Single changes to a minibinder against a tail assembly chaperone

The target is a tail assembly chaperone, a type of protein that helps bacteriophages build their tails. The binder is a 64-residue minibinder that meets it with a four-stranded sheet.

Target sequence: MMNFEGIQDLGGASAQNETQAPEEKVVNLEEQKKKRQPFAYWNVGGRSFRMKLKASGIGRLENKYRQNLMNMIDDIPPLSVMLTIIQEAMSPWEHGIDYQDVQKLYDAWIDEGNSQLELYQKILIPLMVVSGFLPEKTAASLLEEIENA

Starting binder sequence: SLRLRMLAVKIEYVEVDGKDYAVVTQLFEANNGDYYIFTTIIRIDDEGNYHVADENIRHIPKPQ

This is the structural model for those sequences.
């Protein structure tokens, strides 16, 4: 599995013959330097745990809860749902981690002075953003009206 | 107790002083009719990793 879609952008630079300057080429060049590996992290218990949802993890979550990932976070989900999502997201890099292990990390999170709401906002939301799955609901105009009222 | 339902969400990508951020704004309606706005500011570092740099929750009582 060598390439992301950006690797084929060599046409602009390698061809040189066509275009060199468009802003899209600058963006592509930055992407070409090194494929960035965007992750979110959970720092808890004196460790840093890498997280991102892969397609297989997304599939398992959506099958388990019988709804798409975006809808799982519409209402702030129960703790068990949040920890299951986090377990799936950590599992590619924490071999053998099970749900009970994640519960112990949550207990440490609380002991370190954090809350369940902070788990949602500080851990789950960045995870959803980096994984490309935060839903876009109702147009920004509604947010603007409420903020400006 | 207090239950929140997300009505809207917006993600804005911005650059400040050469640093990239994702700013997530969520509008929630509470079961008592109040609104809450969650703002999560995520720093995207040079390796592309996401770290929460700041967060805020704004309580907006329902209009009378």

The site centers on the target's helical stretch from Leu117 to Val130 and continues through the loop around Leu134 to the helix bearing Leu142, Leu143 and Ile146. It also includes the loop at Asp74 and Ile76, and the segment from Arg36 to Tyr41, which runs from a loop into a strand.

All structures and binding outcomes here are computed predictions, not measurements. Each mutant is compared with the parent sequence, meaning the best design up to that point.

Mutant 1. H51K changes a histidine on binder strand 4 that only grazes the target's Tyr41. The predicted effect on binding is probably a wash, and the parent sequence stays. Lys51 finds no lasting partner. Elsewhere, binder Leu4 gains contact with target Ile76, Thr40 with target Ile125, and Met6 forms a backbone hydrogen bond with target Lys137, all without net benefit. The histidine's light touch seems to contribute little.

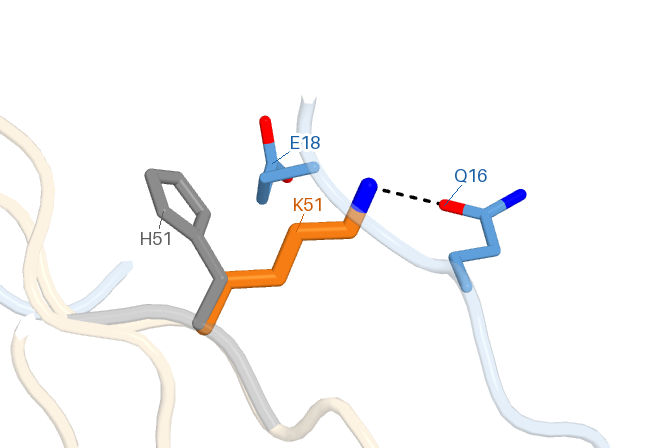
H51K with the old binder laid onto the new pose, showing the old side chain in gray, the new one in orange and target residues Gln16 and Glu18 in blue. The close-ups each come from a single predicted structure, whose polar contacts are dashed; the text counts only contacts that most of the models share.

Mutant 2. I42E changes a strand 3 isoleucine that rests against the target's Pro126 and Val129. In this mutant, the modelled association is far weaker than in the parent sequence, and the change is dropped. No reliable pose emerges, so the glutamate's contacts cannot be described. The likely cause is that a carboxylate must shed water to enter this nonpolar patch and finds no positive charge to compensate.

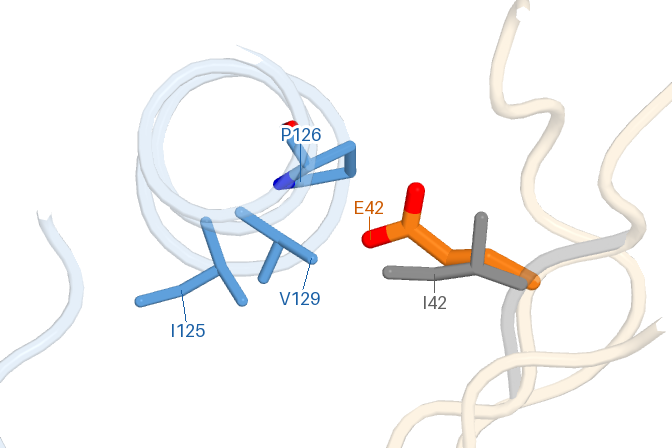
I42E laid onto the earlier design's pose, with target Ile125, Pro126 and Val129.

Mutant 3. L27K changes a strand 2 leucine nestled against Leu142, Leu143 and Ile146 of the target's last helix. Introducing it is predicted to lower binding, so Leu27 stays. The lysine lies against target Ile146 and Glu147 but leaves both leucines, and the pose shifts. Binder Tyr35 also loses target Ile146, and binder Ile37 loses target Glu147. A branched hydrocarbon probably fills this greasy surface better than a flexible, charged chain, even with an acid nearby.

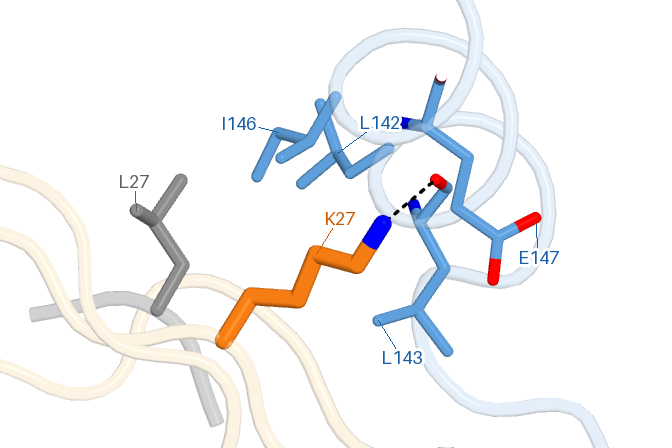
L27K with target Leu142, Leu143, Ile146 and Glu147.

Mutant 4. F38Y adds a hydroxyl to a strand 3 ring that sits among the target's Ile76, Leu117 and Tyr120. Against the parent sequence, it likely loses on predicted binding and is not kept. Tyr38 holds on to target Ile76 and touches Gln121, but gives up Leu117 and Tyr120. The hydroxyl gains no hydrogen bond to the target, which suggests that this pocket suits a purely nonpolar ring.

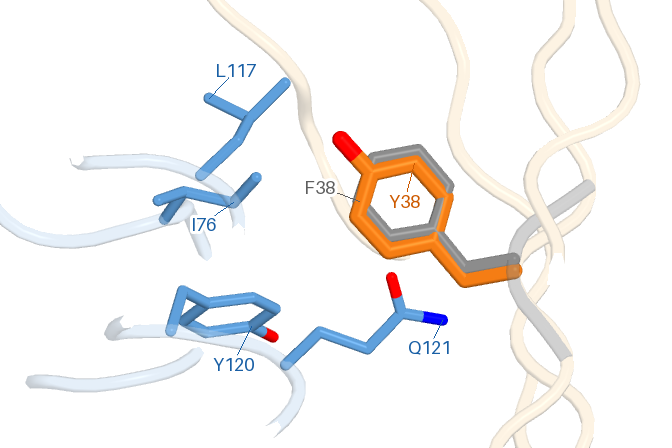
F38Y with target Ile76, Leu117, Tyr120 and Gln121.

Mutant 5. E47Y changes a binder loop glutamate that brushes the target's Arg36 and Gln37. The mutant is expected to associate about as readily as the parent sequence, which is retained. Tyr47 makes only glancing contact with target Lys34 and Gln37. A large ring apparently adds little at an edge where it has no surface to settle on.

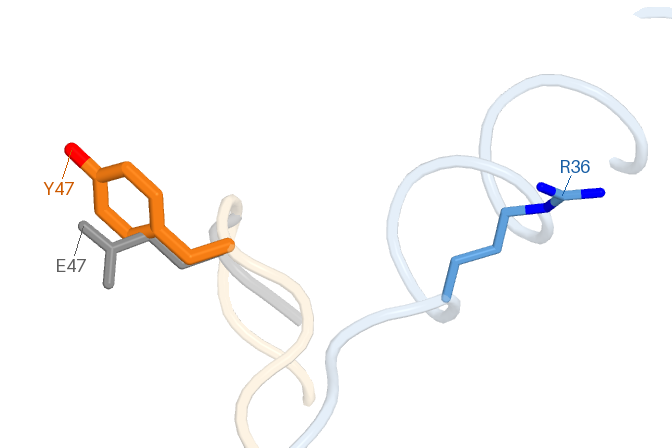
E47Y with target Arg36.

Mutant 6. R58K changes a strand 4 arginine that just reaches the target's Glu147. In the prediction, the binder bearing it performs like the parent sequence, and Arg58 stays. Lys58 has no persistent target contact, and binder Tyr35 slips off target Ile146. The arginine was probably too loosely engaged for a swap between positive side chains to matter.

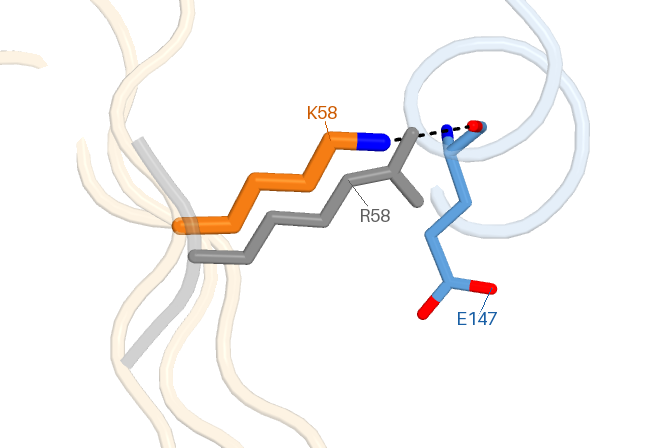
R58K with target Glu147.

Mutant 7. Y50F removes the hydroxyl from a strand 4 tyrosine that lies against the target's Pro38, Val129 and Val130 and shares a backbone hydrogen bond with target Phe39. The computed result is a probable improvement, and the mutant becomes the parent sequence. Phe50 keeps the backbone bond and both valines, although contact with Pro38 goes, as does that between binder Ile37 and target Glu147. No new contact explains the gain. Plausibly, the ring is easier to bury against the valines without a polar tip.

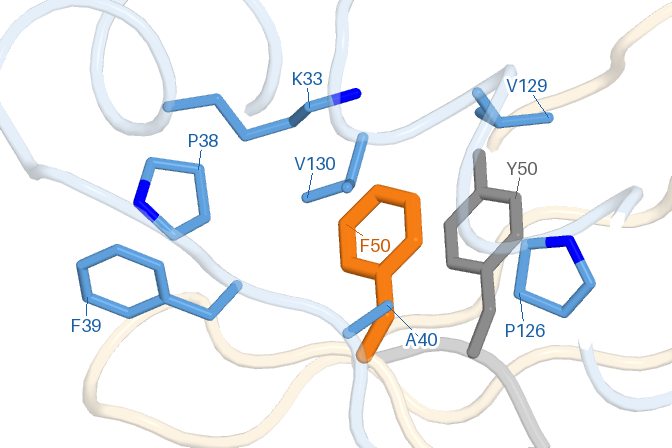
Y50F with target Lys33, Pro38, Phe39, Ala40, Pro126, Val129 and Val130.

Mutant 8. I57S changes a strand 4 isoleucine that leans on the target's Leu117. Modelled binding is weaker than in the parent sequence, so the change is discarded. Ser57 makes no steady contact, and binder Thr40 loses both its hydrogen bond and its packing with target Gln121. A small polar residue likely leaves Leu117 less covered and may loosen the neighboring strand's hold on the same helix.

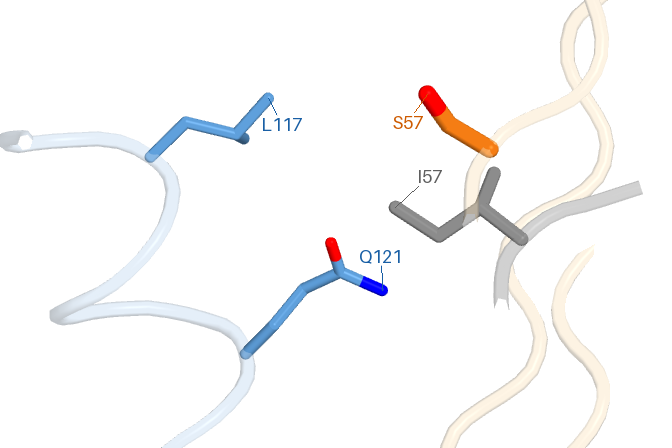
I57S with target Leu117 and Gln121.

Mutant 9. N49D changes a strand 4 asparagine that hydrogen bonds to the backbone of the target's Phe39 and touches Tyr41. Introducing it is predicted to raise binding, and it joins Y50F in the parent sequence. Asp49 preserves those contacts, adds a salt bridge with target Arg36 and a hydrogen bond to Tyr41, and packs against Phe39. Binder Ile37 also regains target Glu147. The aspartate has nearly the same shape as the asparagine, so the gain probably comes from placing a negative charge where an arginine and a hydrogen bond donor can meet it.

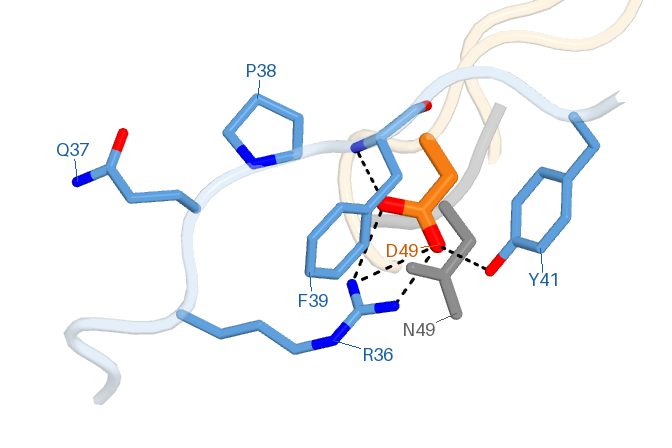
N49D with target Arg36, Gln37, Pro38, Phe39 and Tyr41.

Mutant 10. V52F enlarges a strand 4 valine that contacts the target's Lys122 and Pro126. Against the parent sequence, it likely wins on computed binding and is carried forward. Phe52 lies against Lys122 but no longer Pro126, while binder Thr40 picks up target Ile125. Binder Glu55 loses its packing and salt bridge with Lys122, and binder Asn56 loses a backbone hydrogen bond to target Gln121. These contacts do not clearly explain the gain, though a broad ring may cover the lysine's hydrocarbon stem better than valine does.

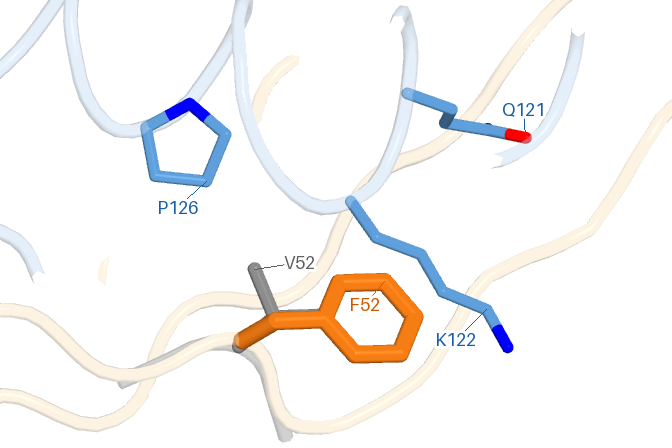
V52F with target Gln121, Lys122 and Pro126.

Mutant 11. F28G removes a strand 2 ring that packs against the target's Ile76 and Tyr120. The mutant is expected to associate less readily than the parent sequence, and Phe28 stays. Gly28 has no stable contact, binder Phe38 loses target Tyr120, and binder Ile11 loses target Val129. Binder Met6 gains target Ile76 and a backbone hydrogen bond with Lys137, but this does not make up the difference. Glycine probably leaves a gap in the aromatic cluster and may also make the strand less stable.

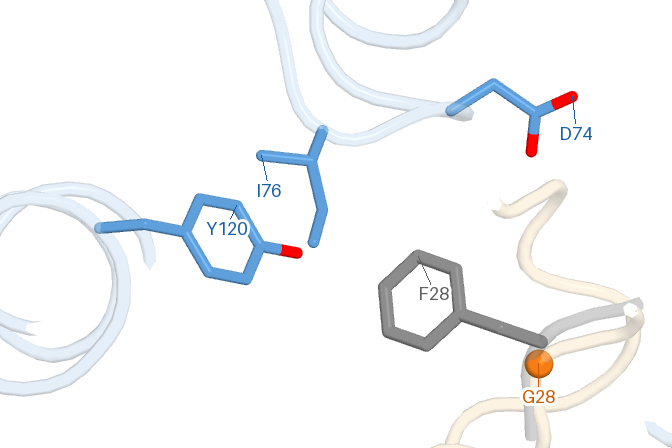
F28G with target Asp74, Ile76 and Tyr120.

Mutant 12. I11V shortens a strand 1 isoleucine that touches the target's Val129 and Leu134. The binder bearing it is predicted to perform much like the parent sequence, so it is not adopted. Val11 reaches the same residues. A branched, nonpolar side chain seems sufficient here, with or without the extra carbon.

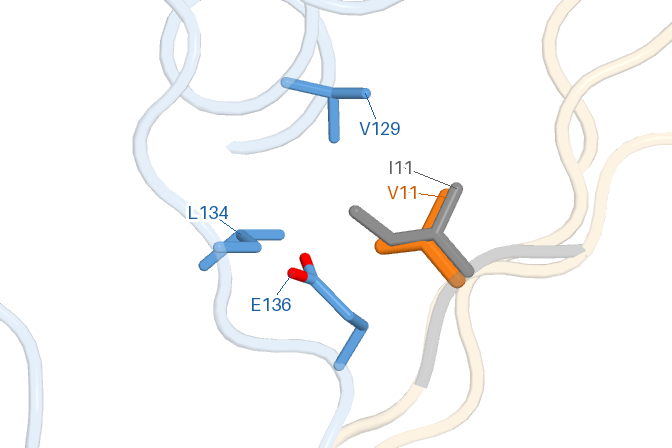
I11V with target Val129, Leu134 and Glu136.

Mutant 13. E55K reverses the charge of a strand 4 glutamate that, in the current parent sequence, touches only the target's Gln121. The model indicates a probable improvement, and the change is kept. Lys55 packs along target Glu118, Gln121 and Lys122 and forms a salt bridge with Glu118. In the starting design, Glu55 paired with Lys122 but sat close to the like charge of Glu118. With that pairing gone since V52F, the reversal probably costs little and lets the position attract Glu118.

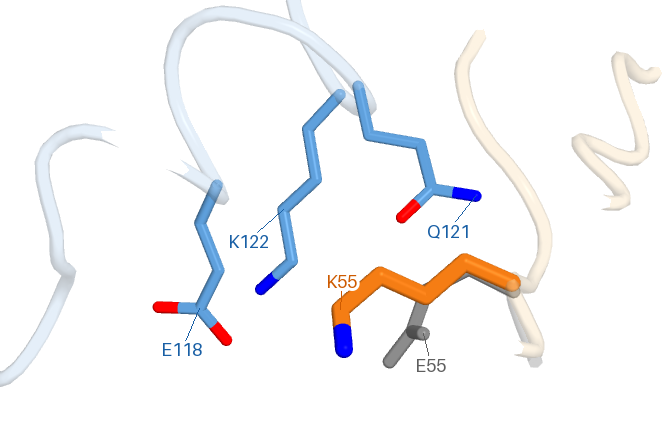
E55K with target Glu118, Gln121 and Lys122.

Mutant 14. L4R changes a strand 1 leucine that skims the target's Asp75 and Ile76. Computed binding is about as strong as in the parent sequence, which stands. Arg4 packs against Ile76 but forms no salt bridge with Asp75, and binder Ile42 loses target Val129. The small gain and loss may offset each other.

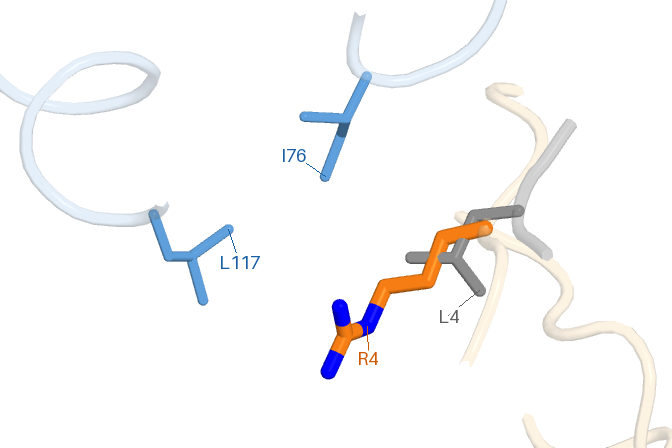
L4R with target Ile76 and Leu117.

Mutant 15. L7F changes a strand 1 leucine in faint contact with the target's Leu142. Introducing it is predicted to leave binding essentially intact, and Leu7 stays. Phe7 settles against Leu142, and the pose shifts. The added nonpolar contact may be balanced by the adjustment needed to fit the ring.

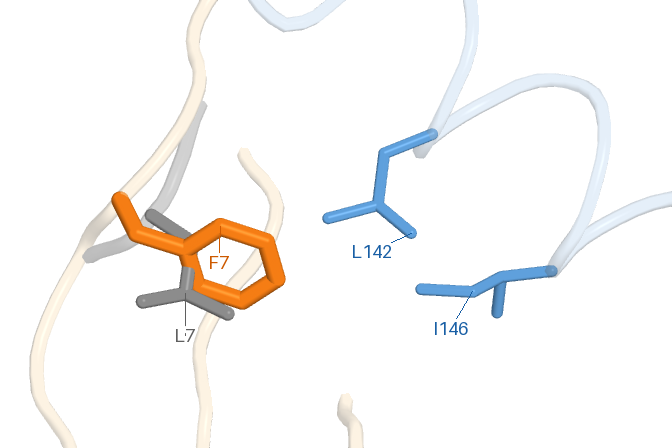
L7F with target Leu142 and Ile146.

Mutant 16. E47D shortens the binder loop glutamate, which now just grazes the target's Arg36. Against the parent sequence, it likely ties on predicted binding and is not taken up. Asp47 packs against Arg36 without forming a salt bridge. Since tyrosine was also neutral here, this position appears to have little influence.

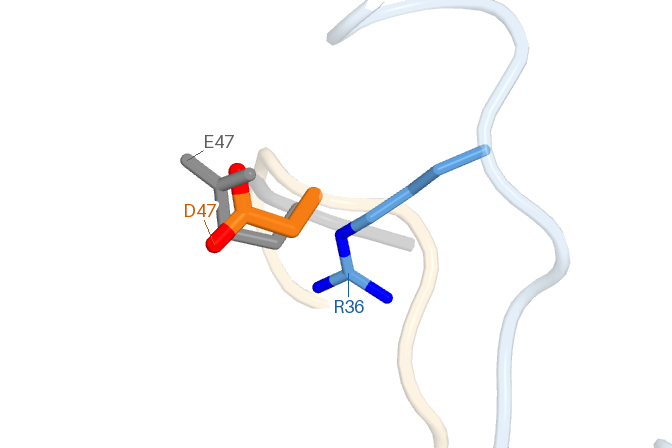
E47D with target Arg36.

The best design overall is Y50F+N49D+V52F+E55K, with all four changes on strand 4. It is predicted to bind far better than the starting design, and its interface is modelled with confidence.

Final binder sequence: SLRLRMLAVKIEYVEVDGKDYAVVTQLFEANNGDYYIFTTIIRIDDEGDFHFADKNIRHIPKPQ

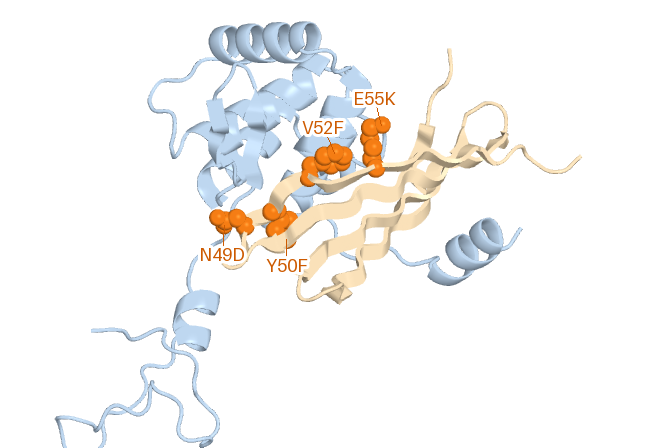
The whole final complex, with the target in pale blue, the binder in pale orange and the side chains that differ from the start as orange spheres.

For this target, the predictions favor a sheet that covers its nonpolar patches with nonpolar side chains. Binder Ile42 sits on target Pro126 and Val129, Leu27 on the last helix, and Phe28 and Phe38 around target Ile76 and Tyr120. Phenylalanine is favored over tyrosine at binder position 50, against target Val129 and Val130, and over valine at position 52, against target Lys122. Isoleucine is favored over serine at position 57, although its contact with target Leu117 is not a steady one in the final model. Position 11 accepts either isoleucine or valine.

The predictions favor charges where they have a definite partner: binder Asp49 with target Arg36 and, in the presence of Phe52, binder Lys55 with target Glu118. Backbone hydrogen bonds from binder Met6 to target Asp74 and from Phe50 to target Phe39 persist from start to finish, as do side-chain bonds from binder Gln26 to target Tyr120 and Thr40 to target Gln121, though the roles of Met6, Gln26 and Thr40 are not tested directly.

The predictions disfavor glutamate at binder position 42 most strongly, and also lysine at 27, a ring hydroxyl at 38 or 50, and loss of nonpolar bulk at 28 or 57. The changes tried at the lightly engaged positions 4, 7, 47, 51 and 58 make little predicted difference.